# Side-chain replacements in a nanobody against a CBM2 domain-containing protein

The target is a CBM2 domain-containing protein from Streptosporangiaceae.

Target sequence: MRLTRFRPGRFEAEVTIENTGAAPLNQWYVQWMMPMGITMTRAWHGMKMQSGPVGMIHAPESSPRLAPGKKASARFTATLKKGEDRPRFTDVTCG

Starting nanobody, numbered sequentially along the chain: DVQLVESGGGLVQPGGSLRLSCAYSGSIIRLNAMDWYRQAPGKERELVAGIAVNPGSGADSTNYADSVKGRFTISRDSAKNTVYLQMNSLKPEDTAVYYCNAIAWSGGKIGQYWGQGTQVTVSS

Co-folded model of the target and the binder:
């Protein structure tokens, strides 16, 4: 994951997943922990979901599989409290 | 097609303890997260505690609202398809309907599912 744009009260980020296994991933996803008070607002090339400080990007319905050795990328925007610094993304998991 | 059933609520004196259970069932392909929320009368629903499920070898990640940190513990028993909220040192301010929430892959899509809630009342 990487932060692509940061402004007071909002940011954009890019999420990339690579299938390093031998089997296809069906309905791939990435999820992470982030500071409290962040709200994901829009996503492209992936479906956003959120549970408090847990952020998620799931495979889009149009492209759910990720073949072995392949990568997928998604982008999202989010809001945060004005005055907060750039967020850190921790405990990143995928599948 | 995912069902969540909360239980374990009730009336307890200040300083007491309760353990809430959230049993989940249905055609679950992948469980991503489970959370407890609460809503007191006239207030907005708020996150209490949550689990982000780790599909690999690492432990699940947990999170807590500041107001309950150190008093409440969330845990998951995957063999019983149940998430627990251990609530210790209860205060009158903890009085609310407690809701279980899950983010899960079921029925060919990722979705968010809610239980019907269980009442917790902390009063003398």
């Amino acid at each position: 994951m990487r932060l692509t744009r940061f402004r007071p009260g909002r940011f954009e980020a890019e999420v990339t997943i690579e299938n390093t296994g031998a089997a296809p991933l069906n309905q791939w996803y990435v999820q992470w922990m982030m500071p409290m008070g962040i709200t994901m607002t829009r996503a492209w090339h992936g479906m956003k979901m959120q549970s408090g400080p847990v952020g998620m990007i799931h495979a889009p319905e149009s492209s759910p599989r990720l073949a072995p050795g392949k990568k997928a990328s998604a982008r999202f925007t989010a809001t945060l409290k004005k005055g907060e610094d750039r967020p850190r993304f921790t405990d990143v998991t995928c599948g | 097609d995912v069902q969540l059933v909360e239980s374990g609520g009730g009336l307890v004196q200040p300083g007491g303890s309760l353990r809430l259970s959230c049993a989940y069932s249905g055609s679950i392909i992948r469980l991503n997260a489970m959370d407890w929320y609460r809503q007191a009368p006239g207030k907005e629903r708020e996150l209490v505690a949550g689990i982000a499920v780790n599909p690999g070898s690492g432990a699940d990640s947990t999170n807590y609202a500041d107001s309950v940190k150190g008093r409440f513990t969330i845990s998951r028993d995957s063999a019983k398809n149940t998430v627990y909220l251990q609530m210790n040192s209860l205060k009158p301010e903890d009085t609310a309907v407690y809701y279980c929430n899950a983010i899960a892959w079921s029925g060919g899509k990722i979705g968010q599912y809610w239980g019907q809630g269980t009442q917790v009342t902390v009063s003398s």

All structures and outcomes here come from computational prediction, and none is an experimental measurement.

## Trial 1: Ala33Asp and Pro55Tyr

In the binder's CDR1, Ala33 grazes target Ser51 and Met56, while Pro55 in CDR2 rests on target Thr93. With both replaced, predicted affinity decreases sharply. The variant has no reliable modelled placement, so its contacts cannot explain the loss.

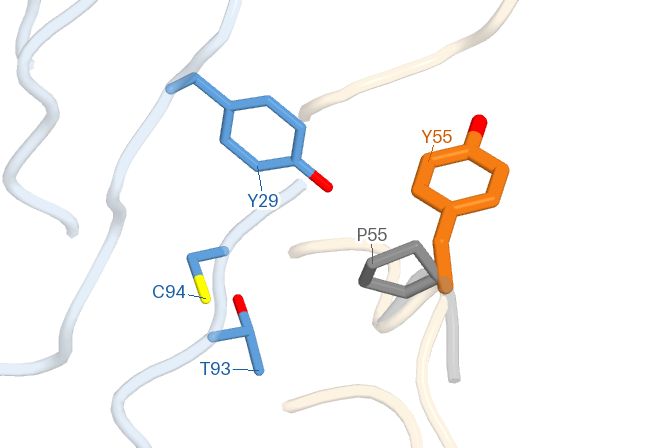
Pro55Tyr, overlaid on the parent's pose near target Tyr29, Thr93 and Cys94, with the old side chain gray, the new one orange and target residues blue. Only one of the repeated predictions is pictured each time, with dashes for its possible hydrogen bonds; the text goes by what most predictions agree on, which may be fewer bonds.

## Trial 2: Asp35Ser

Asp35 in CDR1 hydrogen-bonds to target Ser51. Replacing it raises computed binding greatly, and the variant becomes the parent sequence.

Ser35 bonds to target Ser51 through both backbone and side chain, and to the backbone of target Gly52. Binder Asn101 also gains hydrogen bonds to that serine. A small, neutral hydroxyl probably fits this tight polar site better than a carboxylate, which is costly to strip of water.

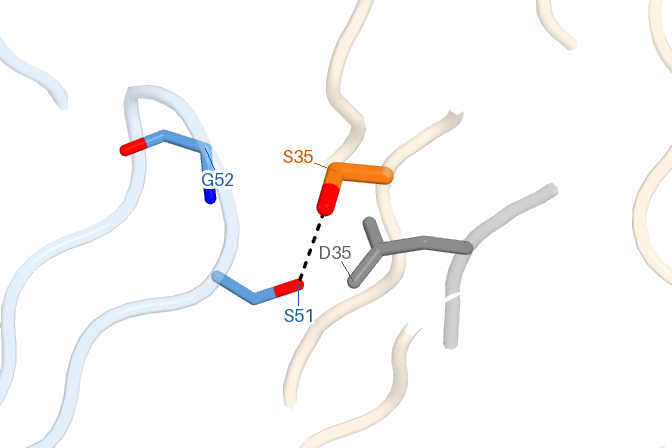
Asp35Ser beside target Ser51 and Gly52.

## Trial 3: Arg30Val and Asn101Ser

Arg30 in CDR1 now only brushes target Tyr29, and Asn101 in CDR3 bonds to target Ser51 through backbone and side chain. The variant underperforms in silico.

Val30 makes no lasting contact, and Ser101 keeps only the backbone bond. The shorter side chain at 101 may fall short of its partner, a loss that a new salt bridge from binder Lys109 to target Glu61 does not offset.

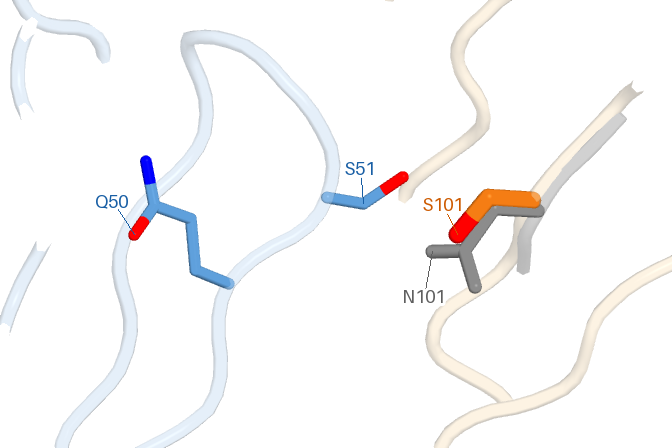
Asn101Ser beside target Gln50 and Ser51.

## Trial 4: Ser35Asn and Ile110Leu

Ser35 bonds to target Ser51 and Gly52, and Ile110 in CDR3 lies against target Met49, Met56 and His58. Computed binding goes down steeply. No dependable pose emerges, leaving it unclear whether the larger amide or the shifted branch point is responsible.

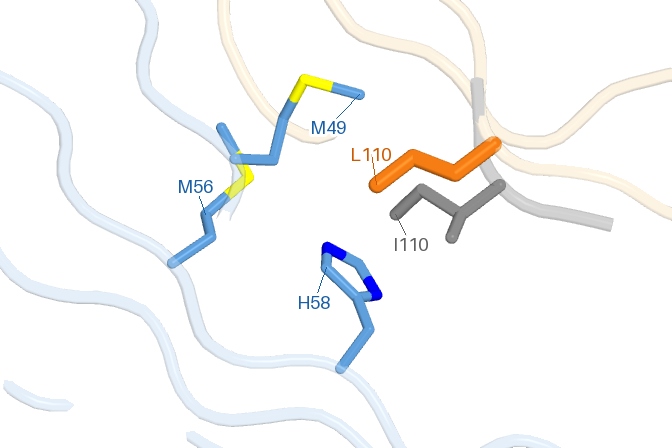
Ile110Leu near target Met49, Met56 and His58.

## Trial 5: Asn54Ile and Ile110Phe

Asn54 in CDR2 skims target Asp91 and Thr93, while Ile110 covers target Met49, Met56 and His58. This pair outperforms the parent sequence in silico and is carried forward.

Ile54 settles against the residues that asparagine only skimmed. Phe110 keeps its predecessor's partners and adds target Tyr29, which binder Trp105 releases. Aromatic rings pack well with methionines and other rings, so broader nonpolar contact plausibly explains the gain, though either replacement could supply it.

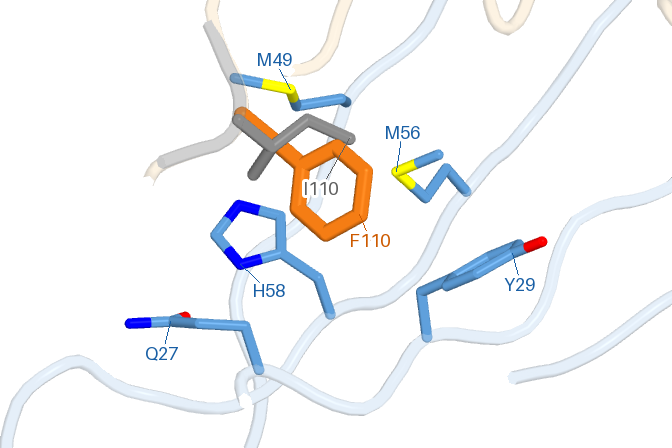
Ile110Phe among target Gln27, Tyr29, Met49, Met56 and His58.

## Trial 6: Asn32Arg and Ser35Asp

Asn32 in CDR1 hydrogen-bonds to target Gln31 and leans on target Met56, and Ser35 engages target Ser51 and Gly52. A large decrease in predicted affinity follows.

Arg32 bonds to target Tyr29 and Gln31 but gives up the backbone bond and the methionine contact. Asp35 loses its backbone bond to target Ser51. Trial 2 makes the aspartate a likely contributor, while the arginine's share is unknown.

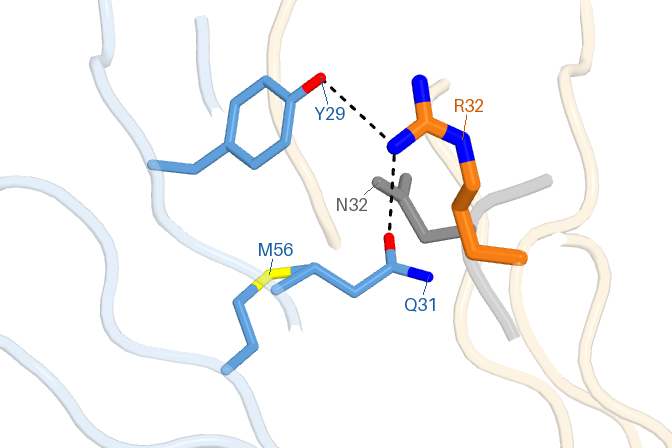
Asn32Arg near target Tyr29, Gln31 and Met56.

## Trial 7: Asn32Asp and Pro55Arg

Asn32 contacts target Gln31 and Met56, and Pro55 sits on target Thr93. Computed binding stays about level, and the parent sequence is retained.

Asp32 loses the side-chain bond to target Gln31 but keeps its other contacts. Arg55 finds no stable partner, and binder Val53 loses its backbone bond to target Gln31. These lost contacts seem to contribute little.

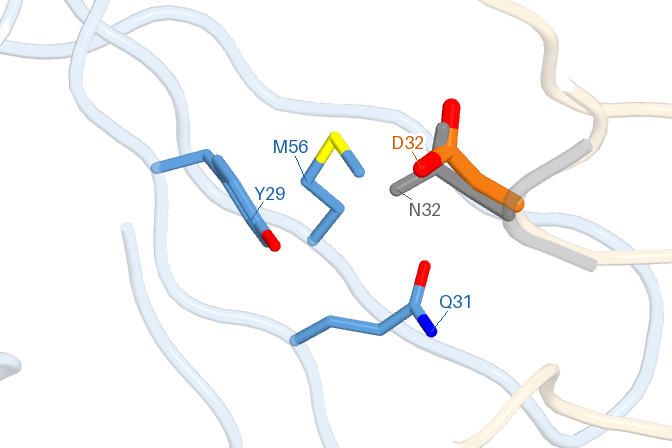
Asn32Asp near target Tyr29, Gln31 and Met56.

## Trial 8: Asn101Thr and Gln112Thr

In CDR3, Asn101 bonds to target Ser51 and Gln112 to the backbone of target Gln50. Predicted affinity decreases.

Thr101 retains only its backbone bond, and Thr112 makes just glancing contact with target Met49 and Gln50. Threonine can form hydrogen bonds, but it probably lacks the reach of either amide.

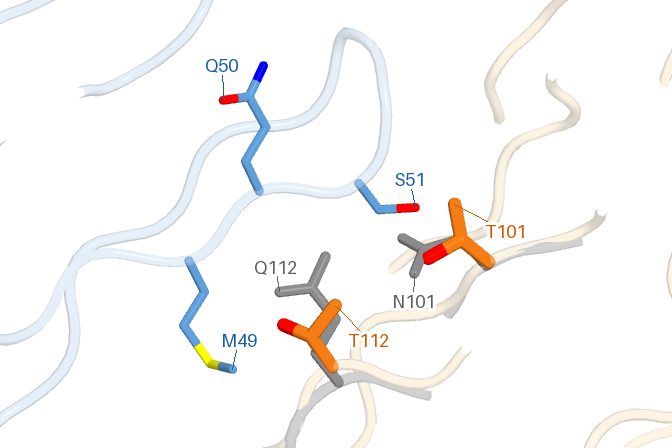
Asn101Thr and Gln112Thr along target Met49, Gln50 and Ser51.

## Trial 9: Ala33Tyr and Gly111Arg

Ala33 now lies against target Val54, and Gly111 in CDR3 grazes target Met49. The variant underperforms in silico by a wide margin.

Arg111 remains peripheral, while Tyr33 presses on target Ser51 and Val54. Binder Ser35 loses its backbone bond to target Ser51 and its bond to target Gly52. The ring may crowd this polar site, although removing glycine could also strain CDR3.

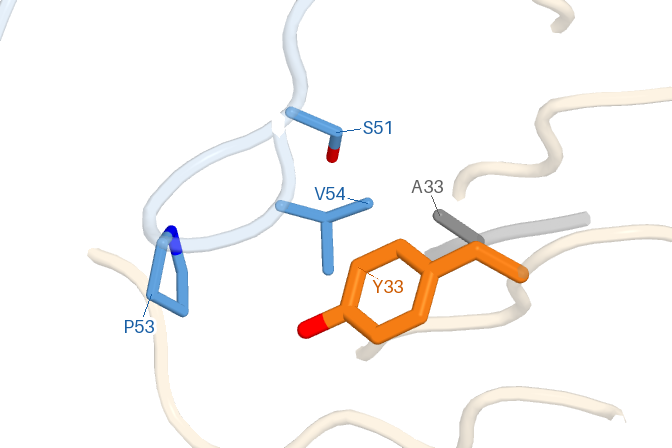
Ala33Tyr beside target Ser51, Pro53 and Val54.

## Trial 10: Ser35Asp and Pro55Gly

Ser35 bonds to target Ser51 and Gly52, and Pro55 meets target Thr93. Here computed binding goes down markedly.

Gly55 loses touch with the target, and neither Asp35 nor binder Asn101 keeps its backbone bond to target Ser51. Since proline was expendable in trial 7, aspartate is the stronger suspect, though glycine may also loosen CDR2.

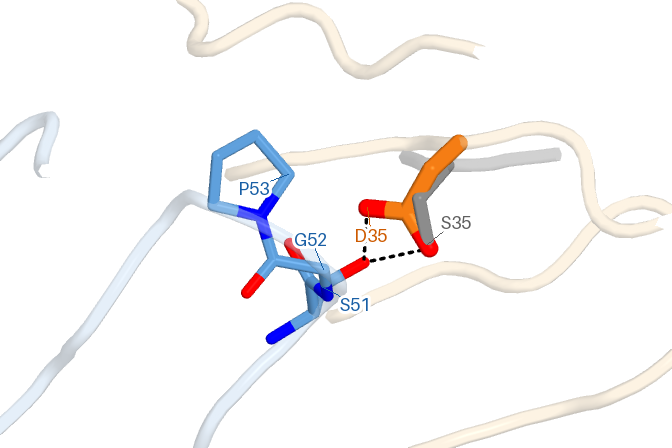
Ser35Asp beside target Ser51, Gly52 and Pro53.

## Trial 11: Arg30His and Ala33Glu

In the current parent sequence, Arg30 rests against target Tyr29 and Ala33 against target Val54. Predicted affinity decreases substantially.

His30 has no persistent contact. Glu33 bonds to target Ser51, but binder Ser35 loses the same bonds as in trial 9. A larger residue at 33 seems to gain its own contacts at its neighbor's expense.

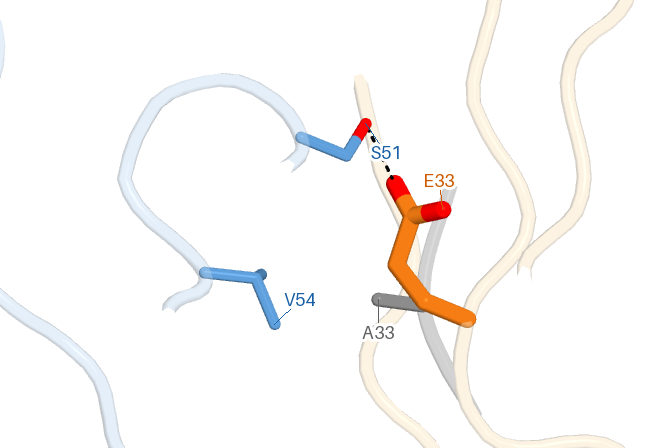
Ala33Glu beside target Ser51 and Val54.

## Trial 12: Met34Ala and Gln112Glu

Met34 in CDR1 has only slight contact with target Ser51, and Gln112 bonds to the backbone of target Gln50. Computed binding goes up, making this variant the parent sequence.

Ala34 remains marginal to the interface. Glu112 preserves the bond and adds contact with target Met49, while binder Asn101 now also nestles against target Ser51. CDR3 may sit more snugly, but an indirect effect of the smaller residue at 34 is equally possible.

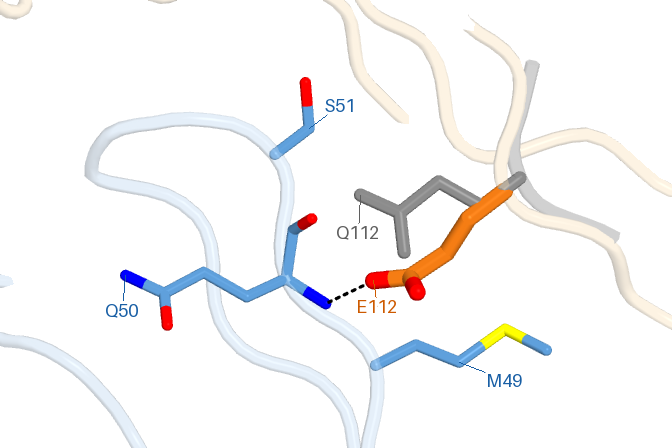
Gln112Glu beside target Met49, Gln50 and Ser51.

## Trial 13: Asn32Asp

Asn32 bonds to target Gln31 through backbone and side chain and touches target Met56. With this replacement alone, predicted affinity is essentially unchanged, and the parent sequence stays.

Asp32 again loses only the side-chain bond. That bond appears dispensable when a similarly shaped residue preserves the other contacts.

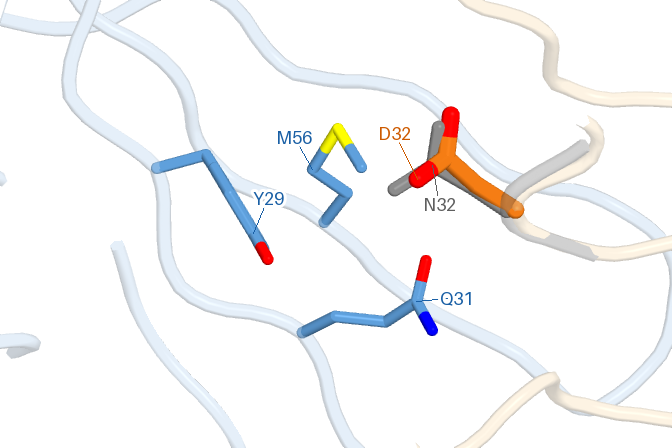
Asn32Asp alongside target Tyr29, Gln31 and Met56.

## Trial 14: Ser35Thr and Gly50Phe

Ser35 bonds to target Ser51 and Gly52, while Gly50 in CDR2 brushes target Met33 and Pro53. In silico, the pair underperforms heavily.

Thr35 keeps the hydrogen bonds, and Phe50 lies against target Met33, Met36 and Pro53. However, binder Asn32 loses its backbone bond to target Gln31 and its contact with target Met56. Added bulk at either position may push the nanobody out of register.

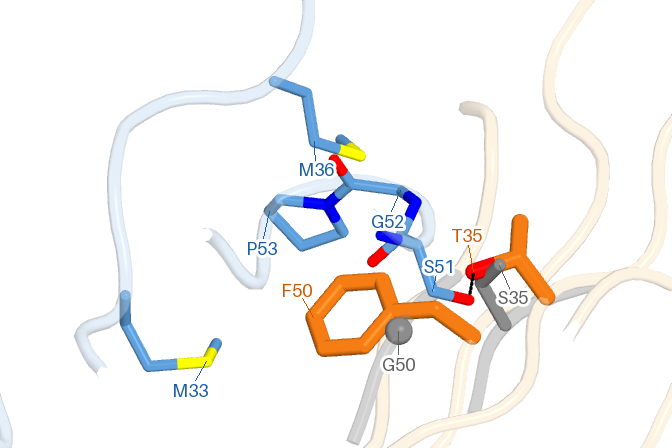
Ser35Thr and Gly50Phe near target Met33, Met36, Ser51, Gly52 and Pro53.

## Trial 15: Ser35Asp and Val53Ile

Ser35 engages target Ser51 and Gly52, and Val53 in CDR2 makes a backbone bond to target Gln31. The result is a decrease in predicted affinity.

Both new residues keep these bonds. Yet binder Tyr37 loses hold of target Gly52, and binder Asn101 loses its backbone bond to target Ser51. Aspartate apparently disturbs its neighbors even when its own bonds survive.

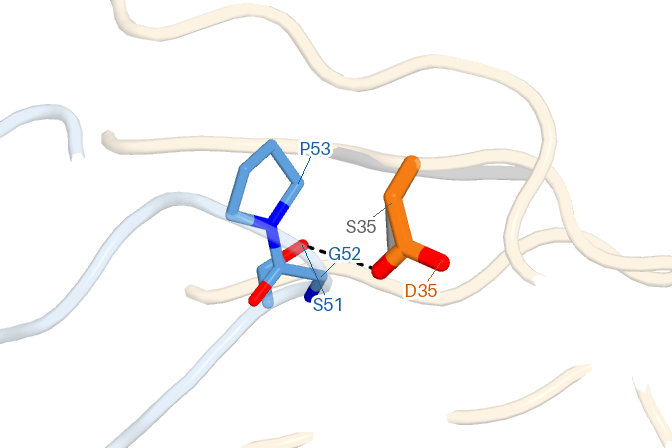
Ser35Asp next to target Ser51, Gly52 and Pro53.

## Trial 16: Ser35Asp and Phe110Trp

Ser35 bonds to target Ser51 and Gly52, and Phe110 covers target Tyr29, Met49, Met56 and His58. Computed binding goes down.

Trp110 keeps those partners and adds a bond to the backbone of target Gln27. Binder Tyr37 and Asn101 suffer the same losses as in trial 15, which points toward Asp35 and leaves the value of tryptophan unresolved.

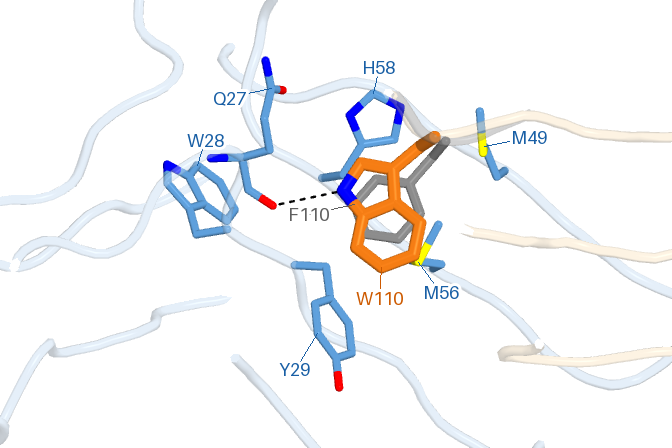
Phe110Trp among target Gln27, Trp28, Tyr29, Met49, Met56 and His58.

## Trial 17: Ala33Pro and Ile54Lys

Ala33 touches target Val54, and Ile54 rests on target Thr93. The variant underperforms the parent sequence in silico.

Pro33 adds contact with target Gln31, but binder Asn32 and Val53 lose their backbone bonds to it. Lys54 merely grazes target Asp91, forming no salt bridge. Proline may distort CDR1, and lysine gives up a nonpolar contact.

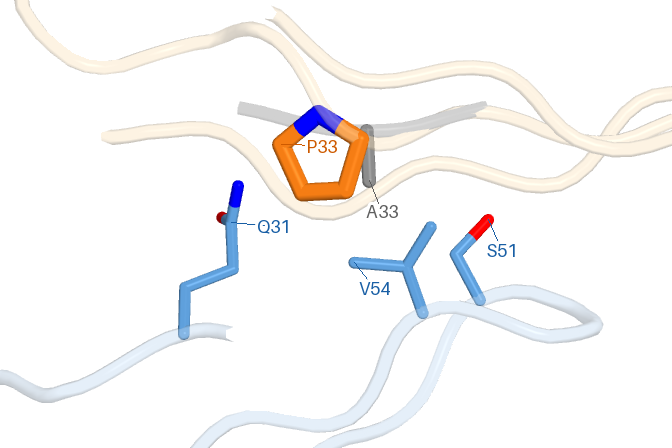
Ala33Pro near target Gln31, Ser51 and Val54.

## Trial 18: Gly50Gln and Asn101His

Gly50 lies lightly against target Met33 and Pro53, while Asn101 bonds to and touches target Ser51. Predicted affinity decreases sharply.

Gln50 reaches target Pro53 and Val54. His101 and binder Ser35 both lack backbone bonds to target Ser51, and binder Asn32 loses its backbone bond to target Gln31. Either larger side chain may hold the chains too far apart.

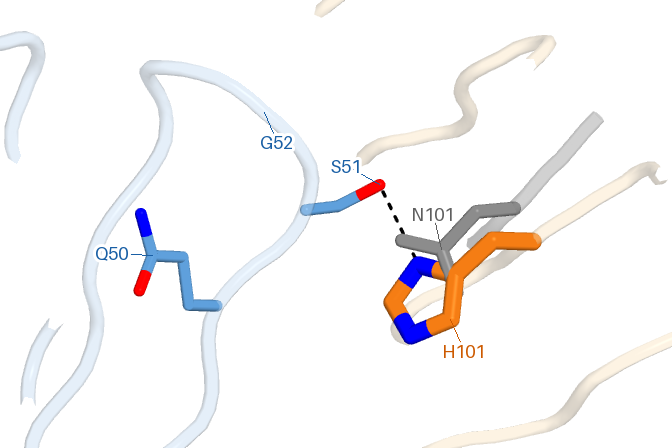
Asn101His beside target Gln50, Ser51 and Gly52.

## Trial 19: Ile51Val

Ile51 in CDR2 makes only faint contact with target Val54. Computed binding holds steady, and the parent sequence is kept. Val51 is just as peripheral, so the missing methyl group probably matters little to the interface.

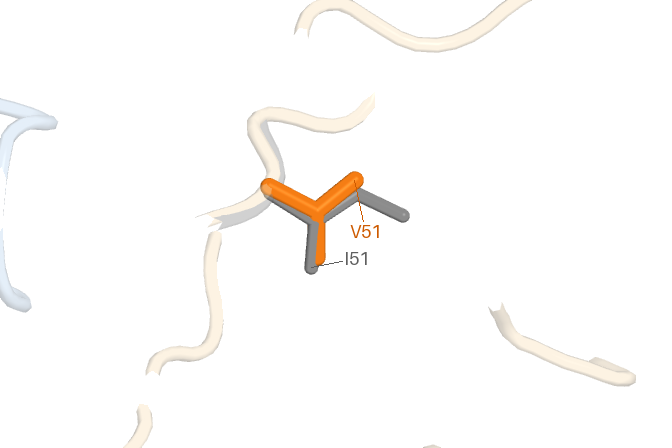
Ile51Val, with no target residue close enough to be drawn.

## What the target asks of a binder

The best design is the variant from trial 12, carrying Met34Ala, Asp35Ser, Asn54Ile, Ile110Phe and Gln112Glu. It far outperforms the starting nanobody in silico, and its interface is predicted with confidence.

Final sequence: DVQLVESGGGLVQPGGSLRLSCAYSGSIIRLNAASWYRQAPGKERELVAGIAVIPGSGADSTNYADSVKGRFTISRDSAKNTVYLQMNSLKPEDTAVYYCNAIAWSGGKFGEYWGQGTQVTVSS

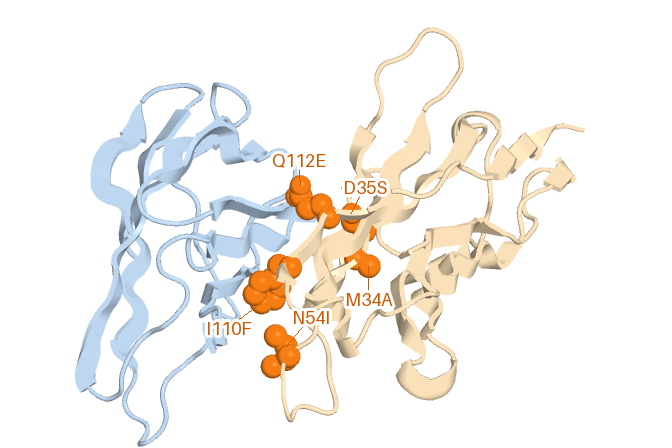
The final complex, with the target pale blue, the binder pale orange and the side chains that differ from the start as orange spheres.

The predictions favor a close polar fit around target Gln50, Ser51 and Gly52. Binder Ser35 is the best-supported choice, as the only gain traced to a single replacement. Asn101, Tyr37 and Glu112 complete the network, with side chains long enough to reach their partners.

They also favor nonpolar cover beside this site: binder Phe110 over target Tyr29, Met49, Met56 and His58, Ile103 against the same methionines, and Ile54 on target Thr93. Binder position 32 accepts asparagine or aspartate, either of which keeps the backbone bond to target Gln31, and positions 51 and 55 show some tolerance.

The predictions disfavor aspartate at binder position 35. They also argue against enlarging Ser35, Ala33 or Gly50 and against replacing Asn101, although that evidence comes from paired replacements. Against this target, a new contact seldom improves computed binding if it disrupts the hydrogen bonds around target Ser51.